Nanobody design against the putative mRNA interferase YoeB

The target is the putative mRNA interferase YoeB from Bacteroidota: MEVIYSEKAQKDREFWKKSGNKAIMNKISALIEDIQLHPYEGLGKPEQLKHQLSGRWSRRINKEHRIIYKVTEENTIEILDILSLKGHYE

The starting nanobody, numbered sequentially rather than by an antibody scheme: EVQLVESGGGVVQPGGSLRLSCVASRIIRDDNYYAWYRQTPGNQRDWLATIYDDDDPDYADSVKGRFTVSRDNAKNTVYLQMNSLRPEDTALYYCRDINDSYWGQGTLVTVSS

Predicted complex (target, then binder):
């Protein structure tokens, strides 16, 4: 599936690049690849976010941070947030 | 760069069991998780299970109830216990350290009478 990044997600991506944390950058890449192959199962505890936003999903980066994404009607993966905090959507 | 070595593959009859091991070159640490995959010729690697440092493992529906993933941090090792094996479980099995995007070389499991 094709992947697009929101303005927020583009800024988050630059934040991680500037951090110099290669392990997190590798993990973000692996999670996005996994989302493209199967957006509803796989790596990082896939979870549909219920209370705030219909159709959004999360994947765990680490204990603090999550990737937030959705599958659009055009069958495209939209990455919405790569810096979301654990519990923010609970 | 982390180097992962899978072992424990072999030939087993249907209904049998095997335990696969994945030895990492680094100490397994917090904030990391490992996954098992398998691959048949001409196909993509299929995700099977993920083990976390602080949460219950996840399993693909095709193996849930038959496979169990575990870890031994003192030995830098992740395990995949495979029970009730079926011919469709025949594949090359890989472990993956998600922090480094590195794949091991794989260990072959053949389920045949």
């Amino acid at each position: 599936m094709e992947v697009i990044y929101s303005e927020k997600a583009q800024k988050d991506r630059e934040f991680w690049k500037k951090s110099g944390n290669k392990a997190i950058m590798n993990k973000i890449s692996a999670l996005i690849e996994d989302i493209q192959l199967h957006p509803y199962e796989g790596l990082g505890k896939p979870e549909q976010l219920k209370h705030q936003l219909s159709g959004r999903w999360s994947r765990r980066i680490n204990k603090e941070h999550r990737i937030i994404y959705k599958v659009t009607e055009e069958n495209t993966i939209e990455i919405l947030d790569i810096l979301s905090l654990k519990g923010h959507y609970e | 760069e982390v180097q992962l070595v899978e072992s424990g593959g072999g030939v087993v009859q249907p209904g049998g069991s095997l335990r696969l091991s994945c030895v990492a070159s680094r100490i397994i640490r917090d904030d990391n998780y490992y996954a098992w995959y398998r691959q048949t010729p001409g196909n993509q690697r299929d995700w099977l299970a993920t083990i976390y440092d602080d949460d219950d493992p996840d399993y693909a529906d095709s193996v849930k109830g038959r496979f169990t993933v575990s870890r031994d941090n003192a030995k830098n090792t992740v395990y995949l216990q495979m029970n009730s094996l079926r011919p469709e479980d025949t594949a090359l099995y890989y472990c993956r350290d998600i922090n480094d995007s590195y794949w091991g070389q794989g260990t072959l499991v053949t389920v045949s009478s």

All structures and binding outcomes described here are computed predictions, not measurements.

Consider D58Q+I98H, which is predicted to bind far worse than the starting design, the initial reference. In the reference, D58 in CDR2 forms a salt bridge with target K45, and I98 in CDR3 rests against target K27 and L43. The replacements remove a charge and put a polar ring on a largely nonpolar surface. No reliable bound arrangement emerges, and either change could be responsible.

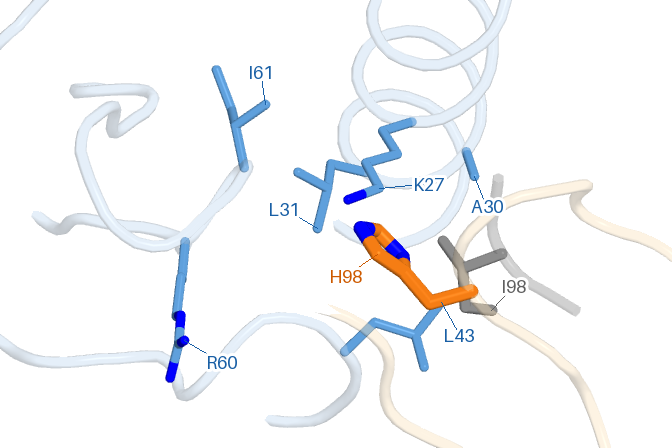
Binder I98H near target K27, L43 and I61, with the old side chain gray, the new one orange and target residues blue. These views use one predicted model apiece and draw its polar contacts as dashes; the description keeps to bonds found in a majority of the models.

Variant N99D+D100S behaves as an improved binder in the prediction. Binder D99 keeps the contact with target A23 and the backbone hydrogen bond to N26, while the hydrogen bond to K27 becomes a salt bridge. Position 100 only grazes target N26 either way, so the new charge pair is the likelier explanation. Both replacements enter the reference.

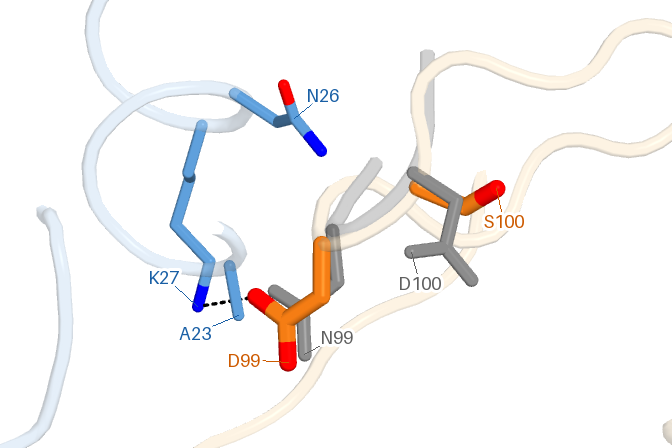
Binder N99D+D100S beside target A23, N26 and K27.

The next round, Y33W+Y34F+D55N, helps predicted binding. In CDR1, W33 gives up the tyrosine's hydrogen bond to the backbone of target R60, but its larger ring lies against R60 and I61 as well as K27 and G44. Neither binder F34 nor N55 holds a steady contact, although D55 had touched target K45.

Elsewhere, binder T50 meets target L43, binder D56 and R96 gain salt bridges to K45 and E33, and binder D54 and D58 lose theirs to R60 and K45. Broader packing by tryptophan is a plausible cause, though it is not isolated. All three replacements are carried forward.

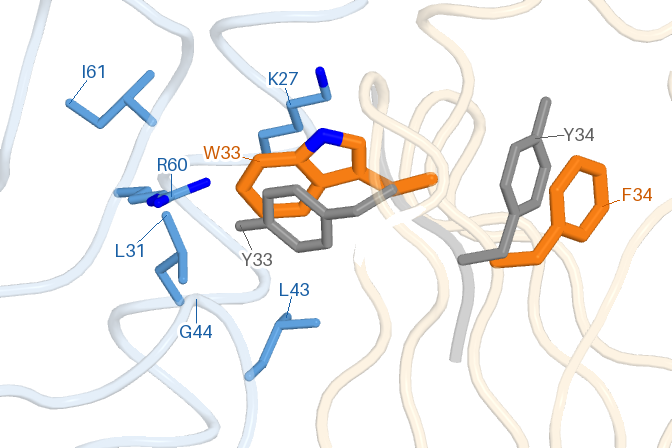
Binder Y33W+Y34F with target K27, L43, G44, R60 and I61.

With D56N+S100L, predicted binding goes down. Binder N56 has a backbone hydrogen bond to target K45 in place of the aspartate's salt bridge, and L100 stays as marginal to target N26 as serine was. The lost charge probably matters, though leucine with little to bury itself against may also cost something.

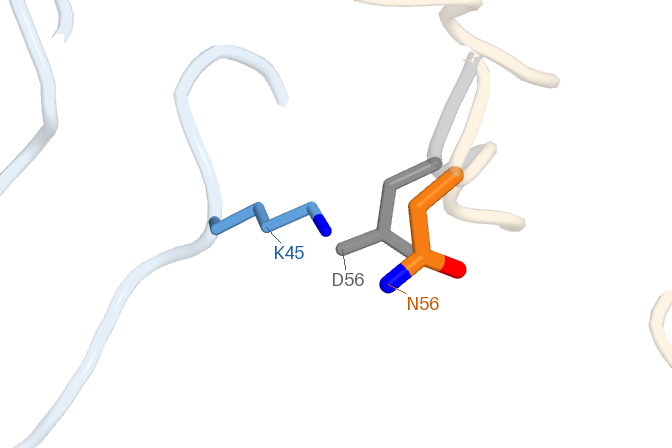
Binder D56N beside target K45.

Now consider Y52E+D56E, which leaves modelled binding about the same, so the reference stays. In CDR2, E52 keeps the tyrosine's hydrogen bond to the target G44 backbone and its contact with K45. It loses the G44 packing and the K45 backbone bond, but gains a salt bridge to R60. Binder E56 trades its K45 salt bridge for a backbone hydrogen bond, while binder D53 and D54 pair with target R60 and K45. The new charge pairs may offset the losses.

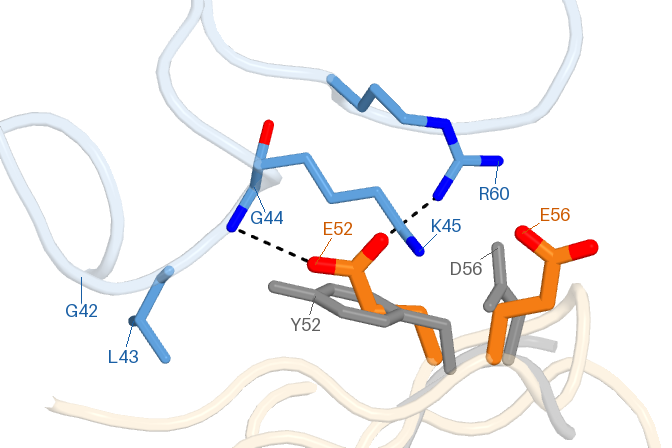
Binder Y52E+D56E near target G44, K45 and R60.

Variant P57T+S101D is predicted to be roughly equivalent to the reference. Binder position 57 only brushes target K45 with either side chain. Binder D101 settles against target N26, and D54 regains its bridge to target R60, but these additions bring no clear benefit and the pair is set aside.

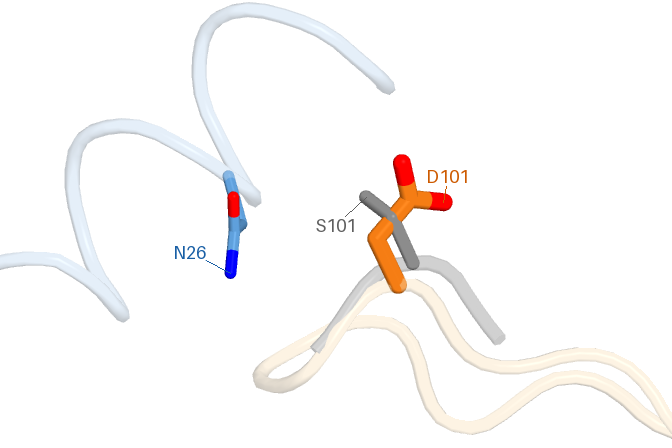
Binder S101D beside target N26.

Turning to P57V+D58Y, the pair hurts predicted binding. Binder V57 loses proline's faint contact with target K45, and Y58 leans on that lysine as D58 did. The contacts explain little here, although removing an acid near a lysine, or proline's restraint on the loop, could contribute.

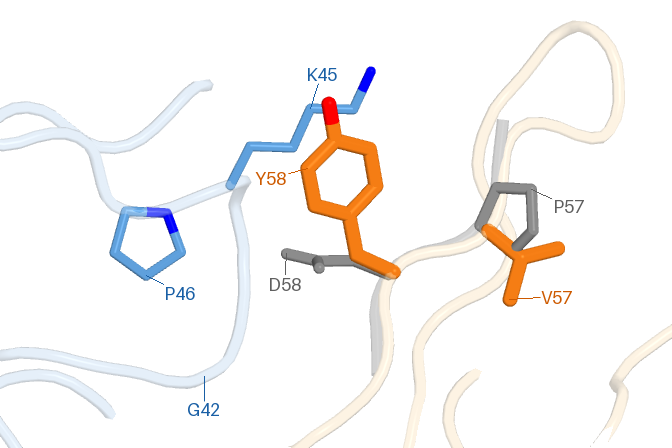
Binder P57V+D58Y near target G42, K45 and P46.

Under Y52N+D58Q, expected binding falls. Binder Y52 lies across target G44 and K45 and hydrogen bonds to their backbone, whereas the shorter N52 hardly reaches K45. Binder Q58 retains its K45 contact. New salt bridges from binder D54 to target K45 and R60 apparently cannot make up for what the tyrosine supplied.

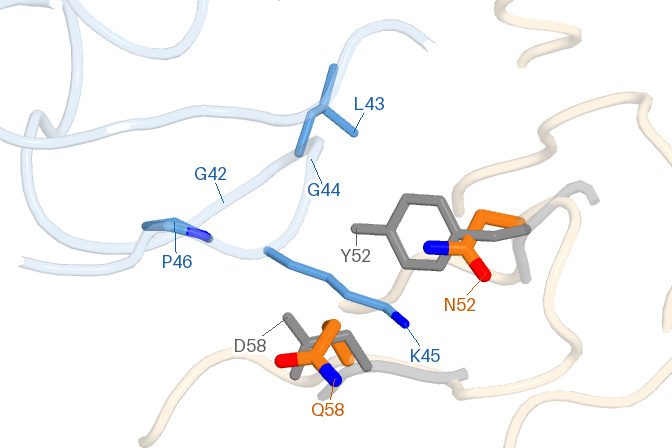
Binder Y52N+D58Q near target G44, K45 and P46.

Next consider W33L+D99H, which worsens predicted binding greatly and yields no dependable complex. Leucine offers less surface than the tryptophan spanning target K27, G44, R60 and I61, and histidine lacks the negative charge that paired with K27. Either loss could be damaging, and this round cannot separate them.

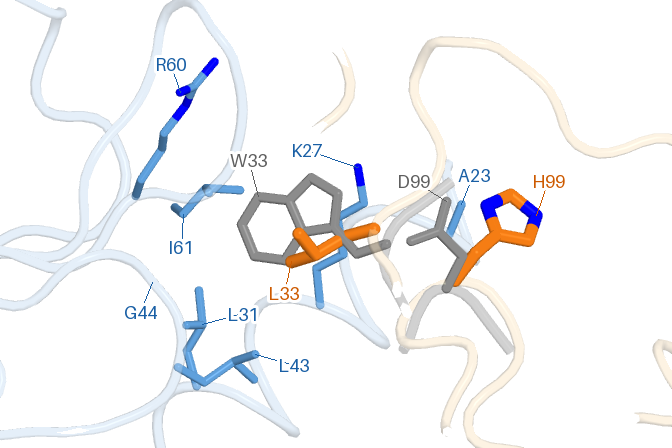
Binder W33L+D99H with target A23, K27, R60 and I61.

Variant D31E+Y52W+S100F behaves as a badly compromised binder in the model. Binder positions 31 and 100 remain at the fringes of target K27 and N26. Binder W52 extends its packing to target L43 but loses the hydrogen bonds to the G44 and K45 backbone. This suggests that polar anchoring matters more here than ring size, although the other replacements may share in the decline.

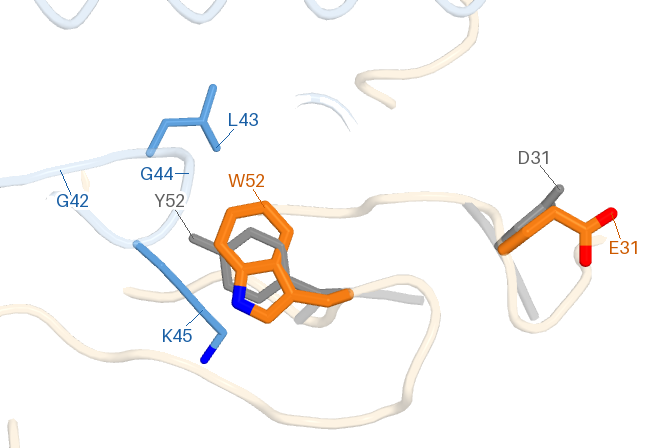
Binder Y52W+D31E with target G42, L43, G44 and K45.

As for P57G+S100D, it makes little difference to predicted binding. Binder G57 drops a marginal contact with target K45, D100 merely skims target N26, and binder D99 adds packing against K27. The reference is unchanged. Since restoring D100 is tolerated here, the earlier gain from N99D+D100S more likely came from position 99.

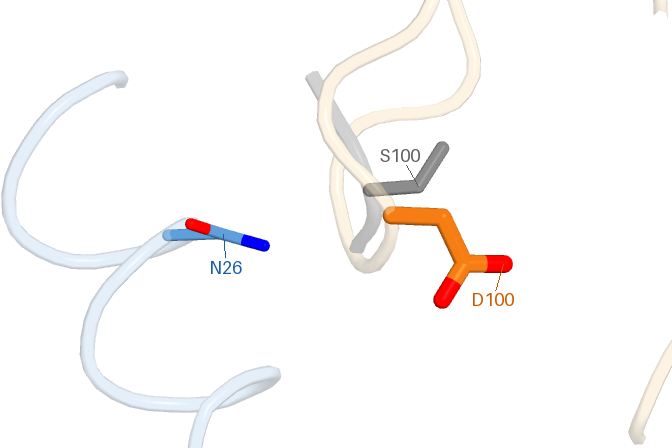
Binder S100D beside target N26.

With W33D+D99K, computed binding drops steeply. Binder D33 forms a salt bridge with target K27 but gives up the tryptophan's broad packing. Binder K99 keeps only the A23 contact and brings a positive charge to where an acid paired with K27. Binder T50 also leaves target L43, while D53 and D54 pair with target R60. Salt bridges elsewhere seem a poor substitute for the original arrangement.

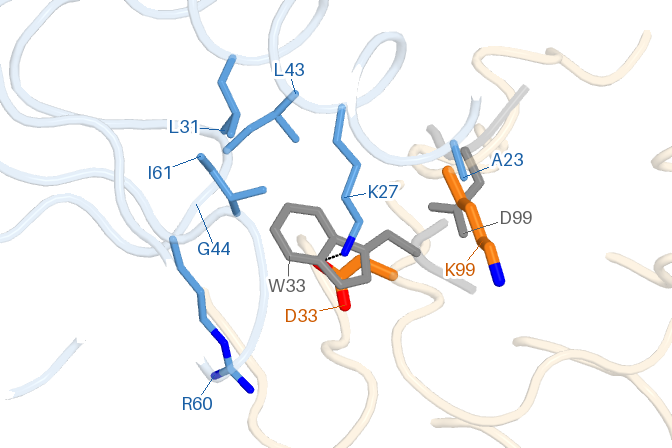
Binder W33D+D99K with target A23, K27, L43, R60 and I61.

Consider D53E+D58G, which improves predicted binding. Binder D53 scarcely touches target K63, but the longer E53 lies against it and forms a salt bridge with R60. Binder G58 largely lets go of target K45, while neighbouring P57 gains a backbone hydrogen bond to it and Y52 loses its own. Binder W47 and I98 gain contacts with target L43 and A30. Glutamate's reach and glycine's flexibility may both help, and both join the reference.

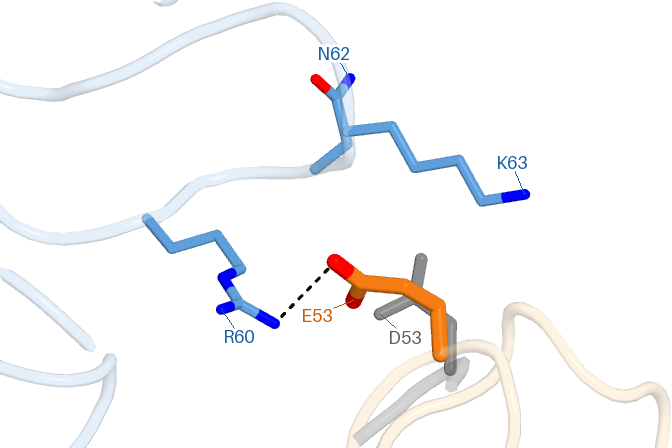
Binder D53E beside target R60, N62 and K63.

Variant T50I+D99S comes out as a weaker binder in the prediction. Binder I50 touches target L43 just as threonine did. Binder S99 keeps the backbone bond to target N26 but loses the A23 contact and the K27 salt bridge, the most direct explanation. Further off, binder W33 shifts from target L43 to G44, and Y52 regains its K45 backbone bond. Binder D54 and D56 lose their bridges to target K63 and R60.

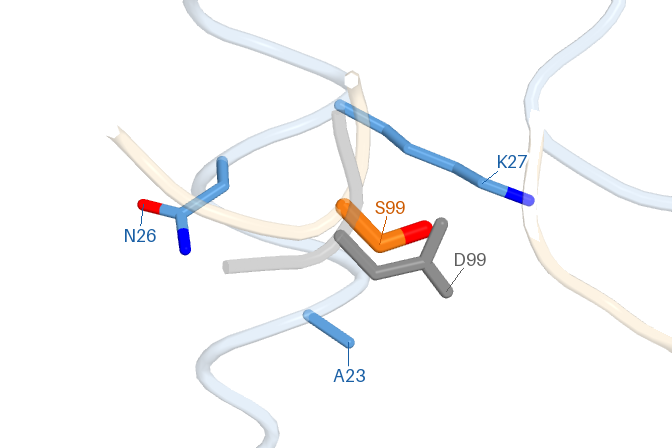
Binder D99S near target A23, N26 and K27.

Moving to Y52F+D54F+D56S, the combination severely hurts predicted binding, and no trustworthy bound structure results. It removes the Y52 hydroxyl, the likely partner of the target G44 backbone, along with the acids that pair with target K63, K45 and R60. CDR2 probably needs polar partners for this basic patch, but the individual costs are unknown.

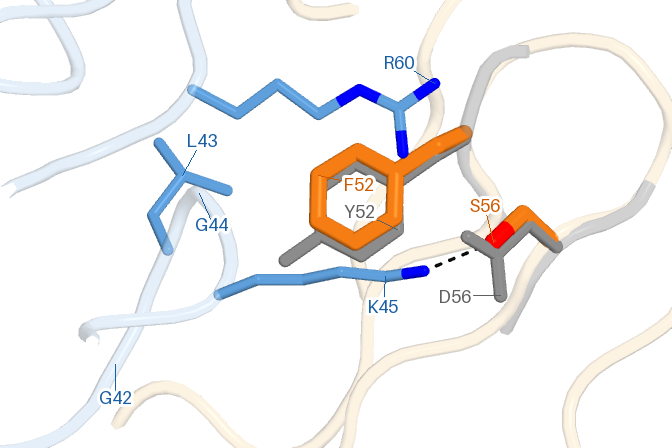
Binder Y52F+D56S near target G44, K45 and R60.

With R96D+S100Q, modelled binding declines. Binder R96 in CDR3 forms a salt bridge with target E33, whereas D96 carries the same charge as that glutamate and makes no stable contact. Binder Q100 remains peripheral. Binder W47 and I98 also lose target L43 and A30, and relief of a like-charge approach between binder D61 and target E41 does not appear to compensate.

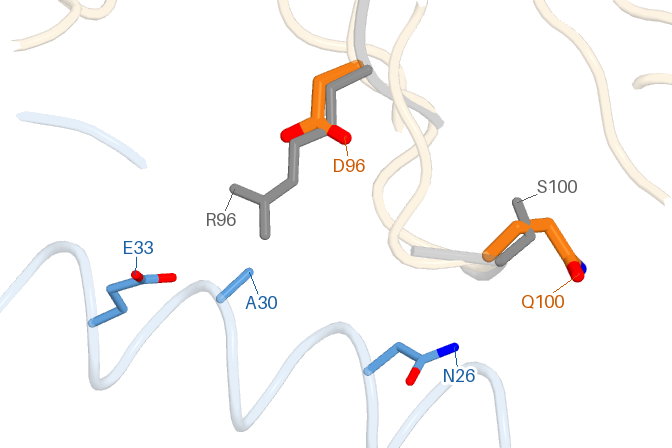
Binder R96D+S100Q near target N26, A30 and E33.

Consider P57V+D99N, which worsens predicted binding. Binder V57 loses the backbone bond to target K45, and N99 keeps only its backbone bond to N26, without A23 or K27. Binder D31, W33 and W47 also lose contacts with target K27, L31 and L43, despite small gains around G44 and K45. The result fits a preference for aspartate at 99, though valine at 57 has now appeared in both this losing pair and P57V+D58Y.

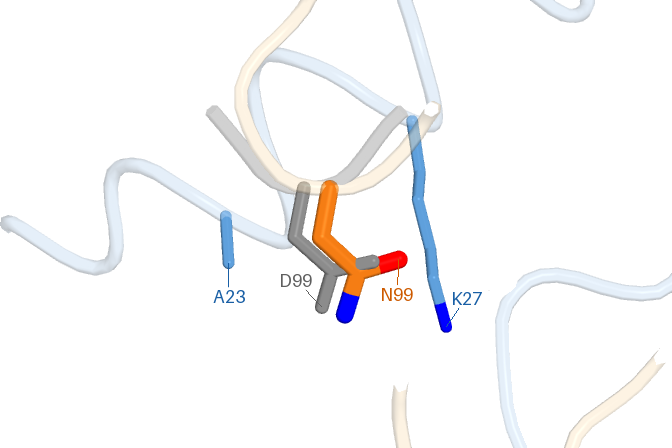
Binder D99N near target A23 and K27.

The best design overall is the reference established by D53E+D58G. It carries Y33W+Y34F+D53E+D55N+D58G+N99D+D100S and is predicted to bind far better than the start, with a confidently modelled interface.

Its sequence is: EVQLVESGGGVVQPGGSLRLSCVASRIIRDDNWFAWYRQTPGNQRDWLATIYEDNDPGYADSVKGRFTVSRDNAKNTVYLQMNSLRPEDTALYYCRDIDSSYWGQGTLVTVSS

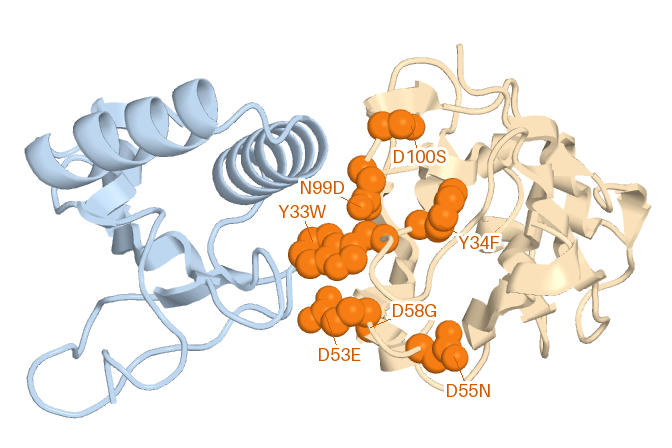
The final complex, with the target pale blue, the binder pale orange and side chains that differ from the start as orange spheres.

The predictions favor a binder that combines a nonpolar centre with matched charges around it, though every replacement was tried in combination. At the centre, they favor a large aromatic at binder position 33, where tryptophan covers target K27, L31, L43, R60 and I61. Binder W47 and T50 support it at L43, and I98 at K27 and A30. Binder position 52 appears to need a side chain that can hydrogen bond to the target G44 backbone, as tyrosine does, with glutamate tolerated in one pairing.

Around that centre, the favored residues are aspartate at binder position 99 for target K27, acids at 53, 54 and 56 for target K45, R60 and K63, and arginine at 96 for target E33. Glycine at binder position 58 accompanies an improvement, and position 100 contributes little contact, with serine or aspartate acceptable. The predictions argue against shrinking W33, neutralizing or reversing the charges at 56, 96 and 99, losing the polar anchor at 52, or introducing valine at 57 or bulk at 100.